The target was the molybdopterin synthase sulfur carrier subunit from Bacillales.

Target sequence: MIKVLFFAHVKEKAGVYEASIDQNLMTVAQIRAYLKTTYEIGESDRVMIAVNEMYADDRREVRSGDVVAVIPPVSGG

Starting nanobody, numbered sequentially along the chain: QLQLVESGGGLVQAGGSMRLSCAASRNIEDDVLGWHRQAPGKQRELVAKISGIATAYADSVKGRFTISRDNTKNTVYLQMNSLKVEDTAVYYCAADDRPIDTTYWGQGTQVTVSS

Folding the sequences together gives this model.
Amino acid sequence: MIKVLFFAHVKEKAGVYEASIDQNLMTVAQIRAYLKTTYEIGESDRVMIAVNEMYADDRREVRSGDVVAVIPPVSGG
Amino acid sequence: QLQLVESGGGLVQAGGSMRLSCAASRNIEDDVLGWHRQAPGKQRELVAKISGIATAYADSVKGRFTISRDNTKNTVYLQMNSLKVEDTAVYYCAADDRPIDTTYWGQGTQVTVSS
């Protein structure tokens, strides 16, 4: 299973602290599609995705046992 | 149009188990499905959500409740184990139809957990 953790304002929008995806392999792009479909967390939310505590681009592979963090953007200033 | 009908609620002792069912009037394979609850004097809260192969649970029920579905029966379930008095609420089934940006709600089923 892939674990997804929601932080700060993203947690409030999702309504949950975490989700579980029963998949052996996904890309970060597919994770973003799941976020859009399920929680309406899309491009306007500008969330950052980290895989096992390292920021990752959309092509990064995510495997069963990995932890994905969904982090709101850091505001300047 | 989508109609949702909950069933399976009732009275149960603390520590007990109960399974809620939600029958849909059409195929729900592509919908985002969930269970919400509203306790007396409180706001309605998300309990569990299922979208494709992904599930999410409220912290208060994680490890005790399981959401599942049977697409051949157009039915979503909530298995509730280790029930607590705090779980007493009206439980609502919800379906989000993303193409038309519409959420459908059932009428609710009462769950009462006695000590």
């Amino acid at each position: 299973m892939i674990k997804v953790l929601f932080f700060a304002h993203v947690k409030e929008k999702a309504g949950v602290y975490e989700a579980s995806i029963d998949q052996n392999l996904m890309t970060v792009a597919q994770i973003r599609a799941y976020l859009k479909t399920t929680y309406e967390i899309g491009e306007s939310d500008r969330v950052m995705i980290a895989v096992n505590e390292m920021y990752a681009d959309d092509r990064r592979e995510v495997r069963s046992g990995d932890v994905v963090a969904v982090i709101p953007p850091v505001s300047g200033g | 149009q989508l109609q949702l009908v909950e069933s399976g609620g009732g009275l149960v002792q603390a520590g007990g188990s109960m399974r809620l069912s939600c029958a849909a009037s059409r195929n729900i394979e592509d919908d985002v499905l969930g269970w919400h609850r509203q306790a007396p004097g409180k706001q309605r809260e998300l309990v569990a959500k299922i979208s494709g192969i992904a599930t999410a649970y409220a912290d208060s029920v994680k490890g005790r409740f399981t959401i599942s579905r049977d697409n051949t029966k157009n039915t979503v379930y909530l298995q509730m184990n280790s029930l607590k008095v705090e779980d007493t609420a009206v439980y609502y089934c919800a379906a989000d139809d993303r193409p038309i940006d519409t959420t459908y709600w059932g009428q609710g089923t009462q769950v009462t957990v006695s000590s």

Every structure and binding outcome described here was predicted by computation, and none was measured.

## Mutant 1: p.Ala54Tyr

Ala54, in the binder's CDR2 loop, rested against target Ile21 and Tyr34. Binding with p.Ala54Tyr was predicted to worsen. The mutant could not be placed reliably on the target, possibly because an aromatic ring did not fit where a methyl group had. The starting design was kept.

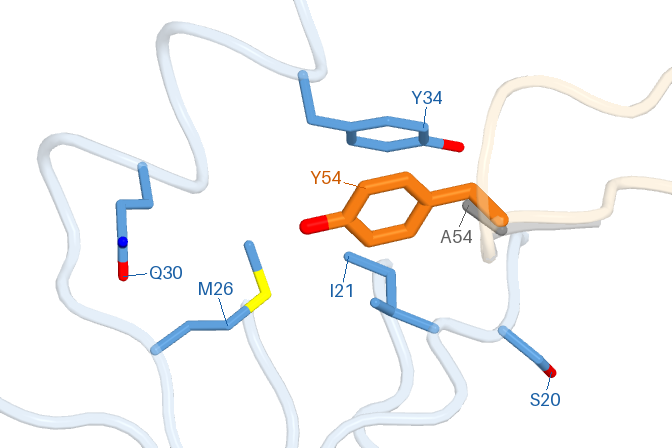
The p.Ala54Tyr mutant is overlaid on the earlier pose, with the old side chain gray, the new one orange, and target residues including Ile21 and Tyr34 blue. The close-ups each come from a single predicted structure, whose polar contacts are dashed; the text follows the consensus of the predictions, so the two can differ.

## Mutant 2: p.Ile53Pro

The neighboring binder residue, Ile53, touched target Ile21 and Gln23 and shared a backbone hydrogen bond with Asp22. With p.Ile53Pro, predicted affinity rose sharply. Proline preserved these contacts and also nestled against Asp22. Its ring restricts backbone rotation and may have held the loop in a shape suited to binding. This became the best design so far.

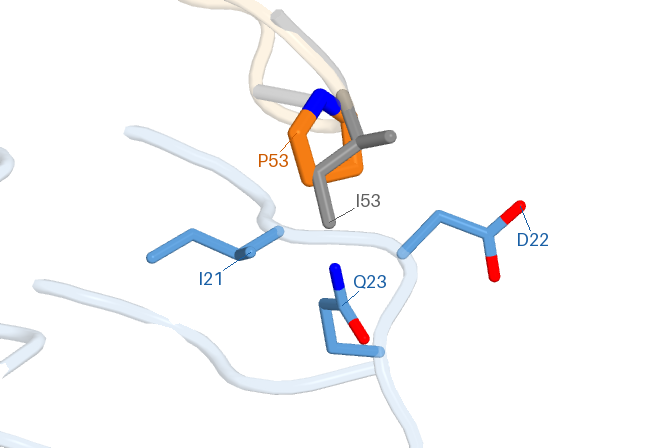
The p.Ile53Pro mutation is shown beside target Ile21, Asp22 and Gln23.

## Mutant 3: p.Ala56Tyr

Binder Ala56, in CDR2, lay against target Val16 and Ala19. When p.Ala56Tyr was examined, the prediction was greatly reduced binding. No dependable arrangement of the complex emerged, suggesting that this small hydrophobic patch could not accommodate tyrosine. Alanine stayed.

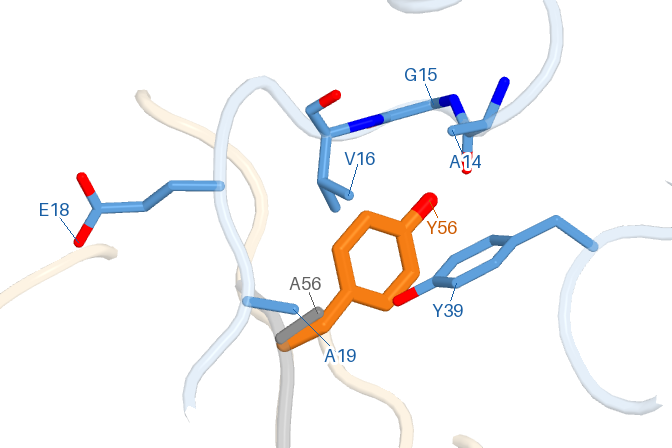
The p.Ala56Tyr mutant is overlaid on the earlier pose near target Val16, Ala19 and Tyr39.

## Mutant 4: p.Arg98Tyr

Arg98, in the binder's CDR3, touched target Thr37 and Glu40, hydrogen bonding to the threonine's backbone and forming a salt bridge with the glutamate. The p.Arg98Tyr mutation was predicted to be strongly detrimental. Tyrosine kept only the packing against Thr37, and the loss of positive charge near Glu40 probably contributed. Arginine was retained.

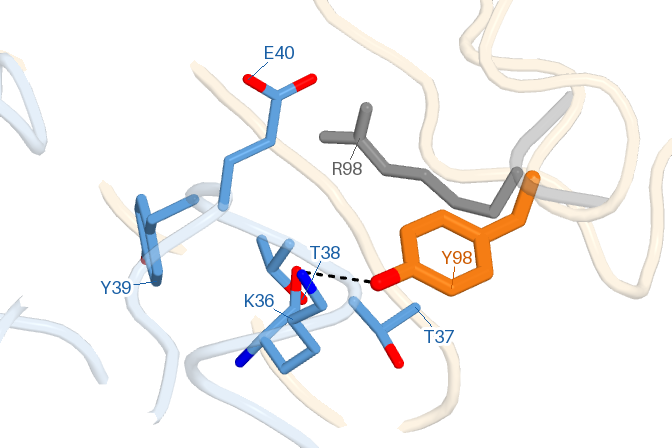
The p.Arg98Tyr mutation is shown with target Thr37, Thr38 and Glu40.

## Mutant 5: p.Arg98Gly

The p.Arg98Gly mutation removed the same binder side chain from beside target Thr37 and Glu40. Binding was predicted to worsen. Glycine made no lasting contact, and binder Pro53 lost its packing against target Ile21. Charge loss was again a plausible cause, although the contacts did not explain why tyrosine had cost more. The mutation was discarded.

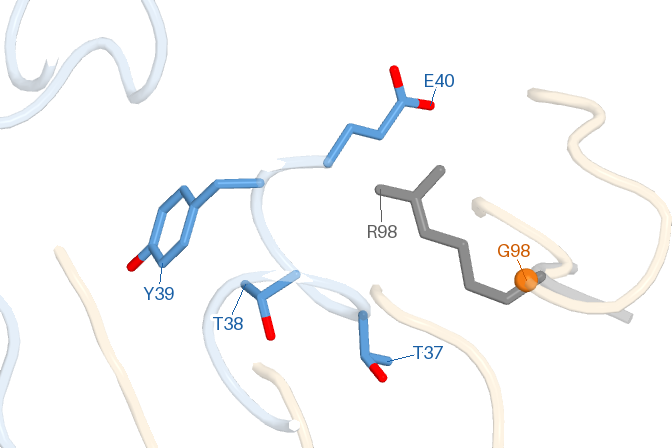
The p.Arg98Gly mutation is shown beside the target segment from Thr37 to Glu40.

## Mutant 6: p.Ala54Gly

The p.Ala54Gly mutation trimmed the methyl group from binder Ala54, which touched target Ile21 and Tyr34. With this change, computed affinity rose substantially. The backbones of binder Gly54 and Ser51 both gained hydrogen bonds to Tyr34, and Ser51 also packed against it. Glycine's small size and flexibility probably let the loop settle closer. The best design so far now carried Pro53 and Gly54.

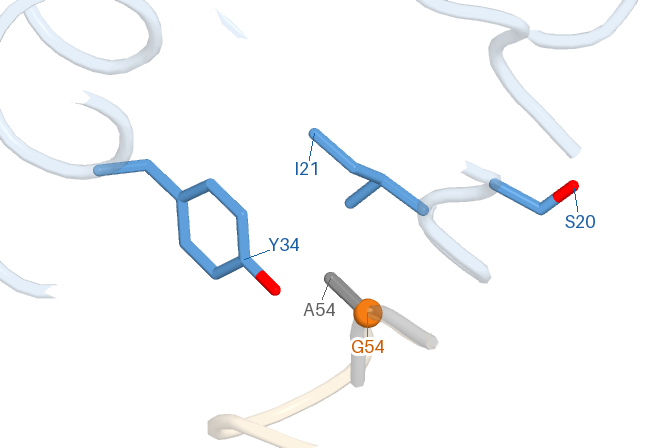
The p.Ala54Gly mutation is shown with target Ser20, Ile21 and Tyr34.

## Mutant 7: p.Gly54Tyr and p.Ala58Val

In the binder's CDR2, Gly54 hydrogen bonded through its backbone to target Tyr34, while Ala58 only grazed target Val16. For p.Gly54Tyr with p.Ala58Val, the prediction was much weaker binding. The binder's position became uncertain. Crowding at position 54 would agree with the first mutant, but the valine's effect could not be separated. Neither mutation was kept.

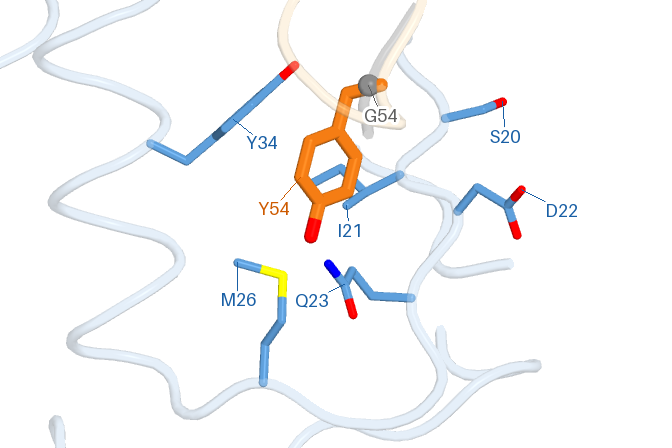
The p.Gly54Tyr mutation is overlaid on the earlier pose near target Ile21, Asp22 and Tyr34.

## Mutant 8: p.Val32Gln and p.Thr55Met

Binder Val32, in CDR1, contacted Thr37 and Thr38 on a target helix, while binder Thr55 paired backbone to backbone with Ser20 on a target strand. Together, p.Val32Gln and p.Thr55Met were predicted to be highly detrimental, and no credible binding geometry emerged. Glutamine may have disturbed a nonpolar contact, or the loss of strand-favoring threonine may have loosened the pairing. Both were dropped without either being tested alone.

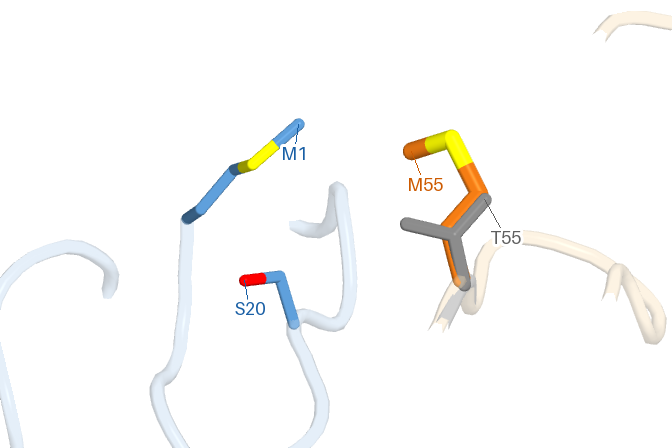
The p.Thr55Met mutation is shown with target Met1 and Ser20.

## Mutant 9: p.Asp31Phe and p.Ser51Tyr

Binder Asp31, in CDR1, had no stable target contact, whereas Ser51 packed against and hydrogen bonded to target Tyr34 and Thr38. Binding with p.Asp31Phe and p.Ser51Tyr was predicted to hold roughly level. Phe31 remained unengaged, while Tyr51 kept the Tyr34 interactions and exchanged those with Thr38 for packing against Thr37. Gains and losses may have balanced, and the pair was not adopted.

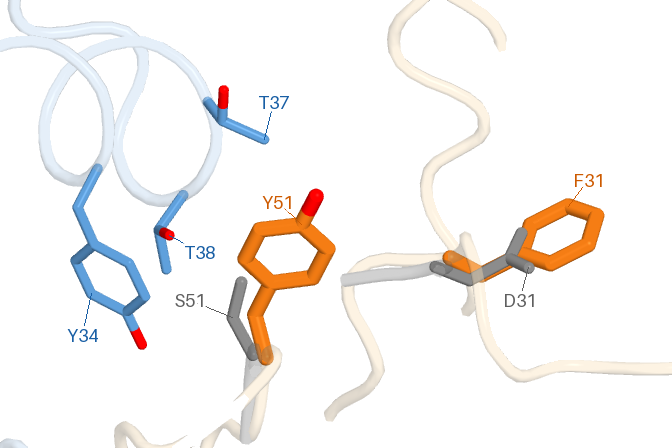
The p.Ser51Tyr and p.Asp31Phe mutations are shown with target Tyr34, Thr37 and Thr38.

## Mutant 10: p.Gly54Asp

The p.Gly54Asp mutation added a short acidic side chain where the binder's backbone met target Tyr34. With it, predicted affinity fell steeply. The complex could not be modelled with confidence. Aspartate would need room, and burying its charge near hydrophobic target Ile21 would probably be costly. Glycine stayed.

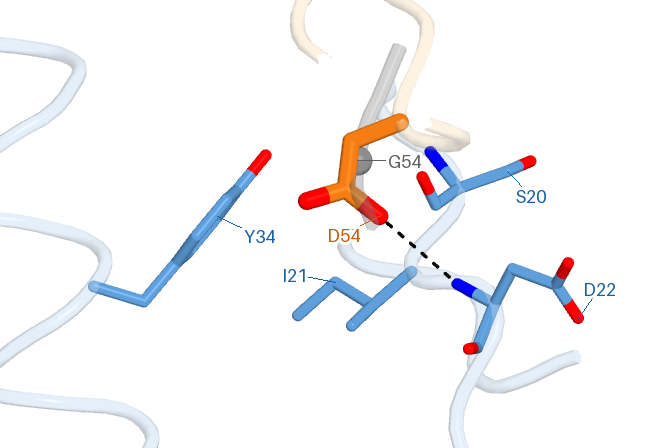
The p.Gly54Asp mutation is shown near target Ile21, Asp22 and Tyr34.

## Mutant 11: p.Pro53Val

Binder Pro53 lay against target Ile21 and Gln23, with a backbone hydrogen bond to Asp22. When p.Pro53Val was examined, the prediction was a large loss of binding. No reliable placement was found. Valine, like the original isoleucine, is hydrophobic but lacks proline's ring, suggesting that backbone restraint mattered here. Proline was retained.

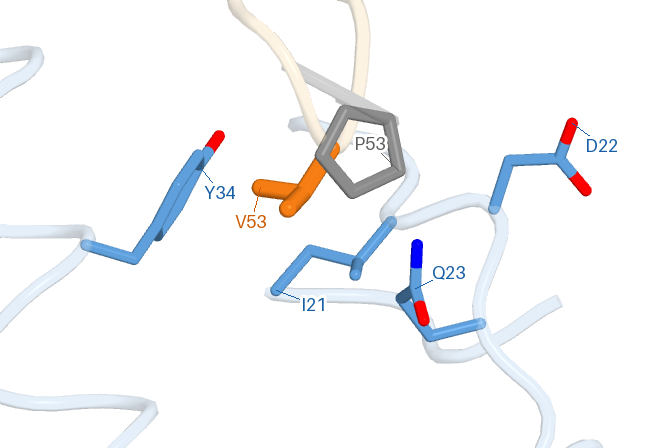
The p.Pro53Val mutation is shown with target Ile21, Asp22, Gln23 and Tyr34.

## Mutant 12: p.Ser51His and p.Gly52Tyr

Binder Ser51 engaged target Tyr34 and Thr38, while its CDR2 neighbor Gly52 had no consistent partner. The combination of p.Ser51His and p.Gly52Tyr was predicted to be beneficial and became the best design so far.

His51 kept serine's interactions and added packing against target Thr37, while Tyr52 hydrogen bonded to target Gln23. Binder Pro53 gained contact with Tyr34, although binder Val32 no longer packed against Thr37, nor Lys49 against Thr38. Histidine may have suited the helix by combining a broad ring with hydrogen bonding, but neither mutation could be credited alone.

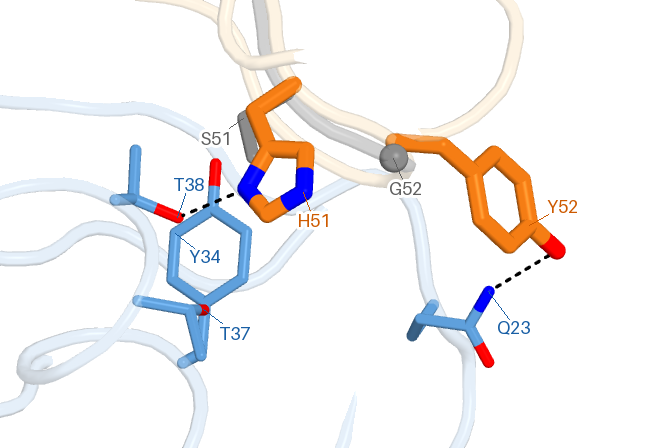
The p.Ser51His and p.Gly52Tyr mutations are shown with target Gln23, Tyr34, Thr37 and Thr38.

## Mutant 13: p.Gly54Lys

The p.Gly54Lys mutation placed a long, positive side chain at the binder's backbone contact with target Tyr34. Binding was predicted to worsen severely, and the bound arrangement was left unresolved. Since aromatic, acidic and basic replacements had all fared poorly, limited space or a need for glycine's flexibility seemed likelier than charge alone. Glycine again stayed.

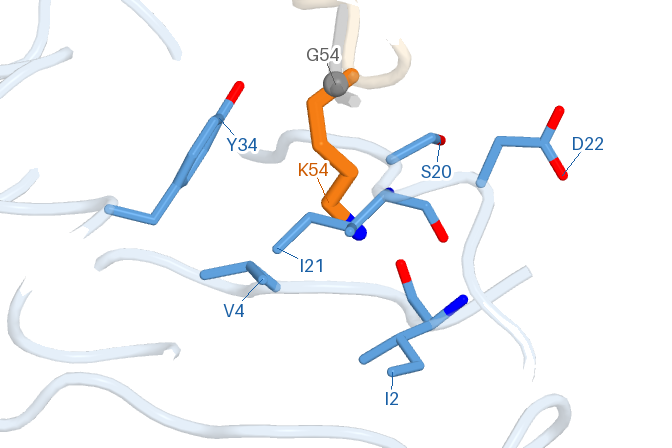
The p.Gly54Lys mutant is overlaid on the earlier pose near target Ser20, Ile21, Asp22 and Tyr34.

## Mutant 14: p.Tyr52Lys

Binder Tyr52 hydrogen bonded to target Gln23. With p.Tyr52Lys, computed affinity stayed about where it was. Lysine lacked that bond and merely brushed target Tyr34, and binder Arg98 lost its packing against target Thr37. The Gln23 bond therefore appeared dispensable, though replacing the original glycine might still have mattered. Tyr52 remained.

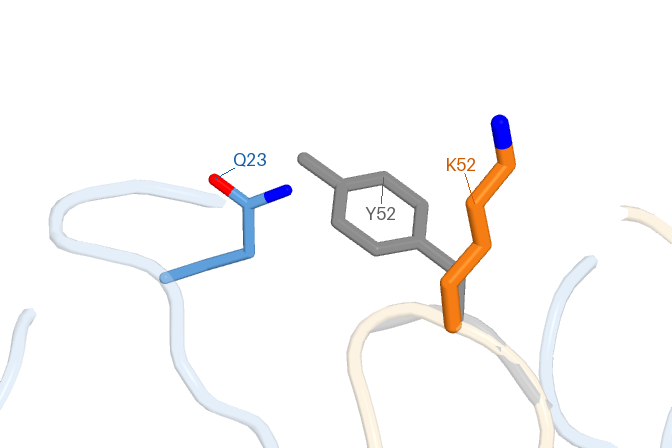
The p.Tyr52Lys mutation is shown beside target Gln23.

## Mutant 15: p.Pro53Phe

Binder Pro53 now touched target Ile21, Gln23 and Tyr34 and retained its backbone bond to Asp22. For p.Pro53Phe, the prediction was far weaker binding. No trustworthy complex emerged, perhaps because phenylalanine both released the backbone and crowded the site. The mutation was discarded.

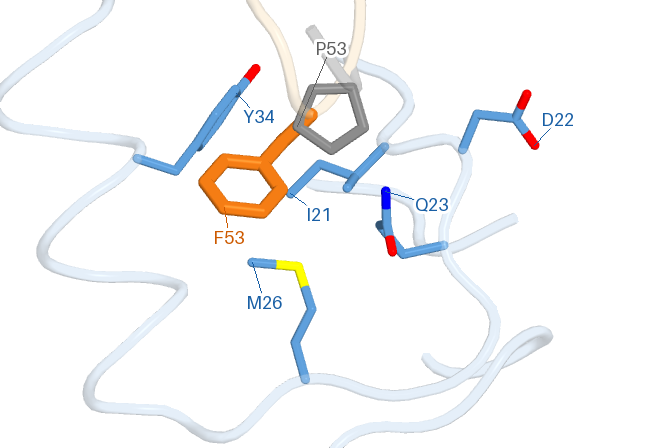
The p.Pro53Phe mutation is shown near target Ile21, Gln23 and Tyr34.

## Mutant 16: p.Arg98Lys

Binder Arg98 hydrogen bonded to the backbones of target Thr37 and Thr38, touched Thr37 and formed a salt bridge with Glu40. The p.Arg98Lys mutation was predicted to be essentially inconsequential. Lysine kept only the Thr37 packing, just as tyrosine had in an earlier design, so direct contacts did not explain their different outcomes. Positive charge may have eased repulsion between target Glu40 and nearby binder Asp96 and Asp101 even without a salt bridge. Arginine was kept.

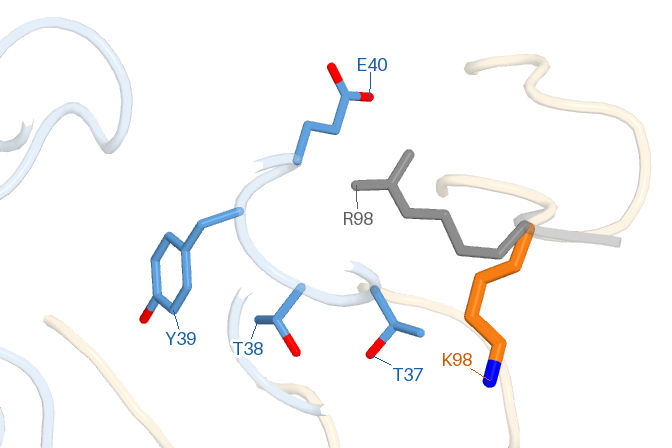
The p.Arg98Lys mutation is shown with target Thr37, Thr38 and Glu40.

## The resulting design

Mutant 12 was the best design overall. It carried p.Ser51His, p.Gly52Tyr, p.Ile53Pro and p.Ala54Gly, had a confidently modelled interface, and was predicted to bind far better than the starting nanobody.

Final sequence: QLQLVESGGGLVQAGGSMRLSCAASRNIEDDVLGWHRQAPGKQRELVAKIHYPGTAYADSVKGRFTISRDNTKNTVYLQMNSLKVEDTAVYYCAADDRPIDTTYWGQGTQVTVSS

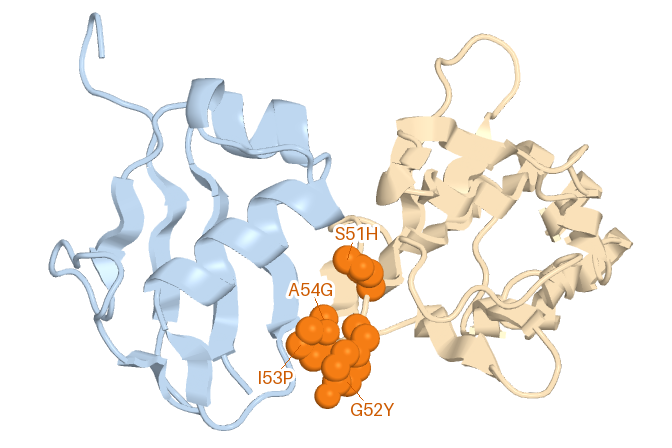
The final complex is shown with the target pale blue, the binder pale orange, and side chains that differ from the start as orange spheres.

The predictions favored a binder whose CDR2 fitted closely against both the target's Ser20 to Gln23 segment and the helix bearing Tyr34. The largest gains came from proline at binder position 53 and glycine at 54, next to the backbone pairing between binder Thr55 and target Ser20. Small alanine suited position 56. Positions 51 and 52 were more tolerant, with histidine alongside either tyrosine or lysine faring best.

Outside CDR2, the predictions favored arginine or lysine at binder position 98, near target Glu40. They argued against adding any side chain at 54, replacing Pro53, placing a bulky ring at 56, removing the positive charge at 98, or combining glutamine at 32 with methionine at 55.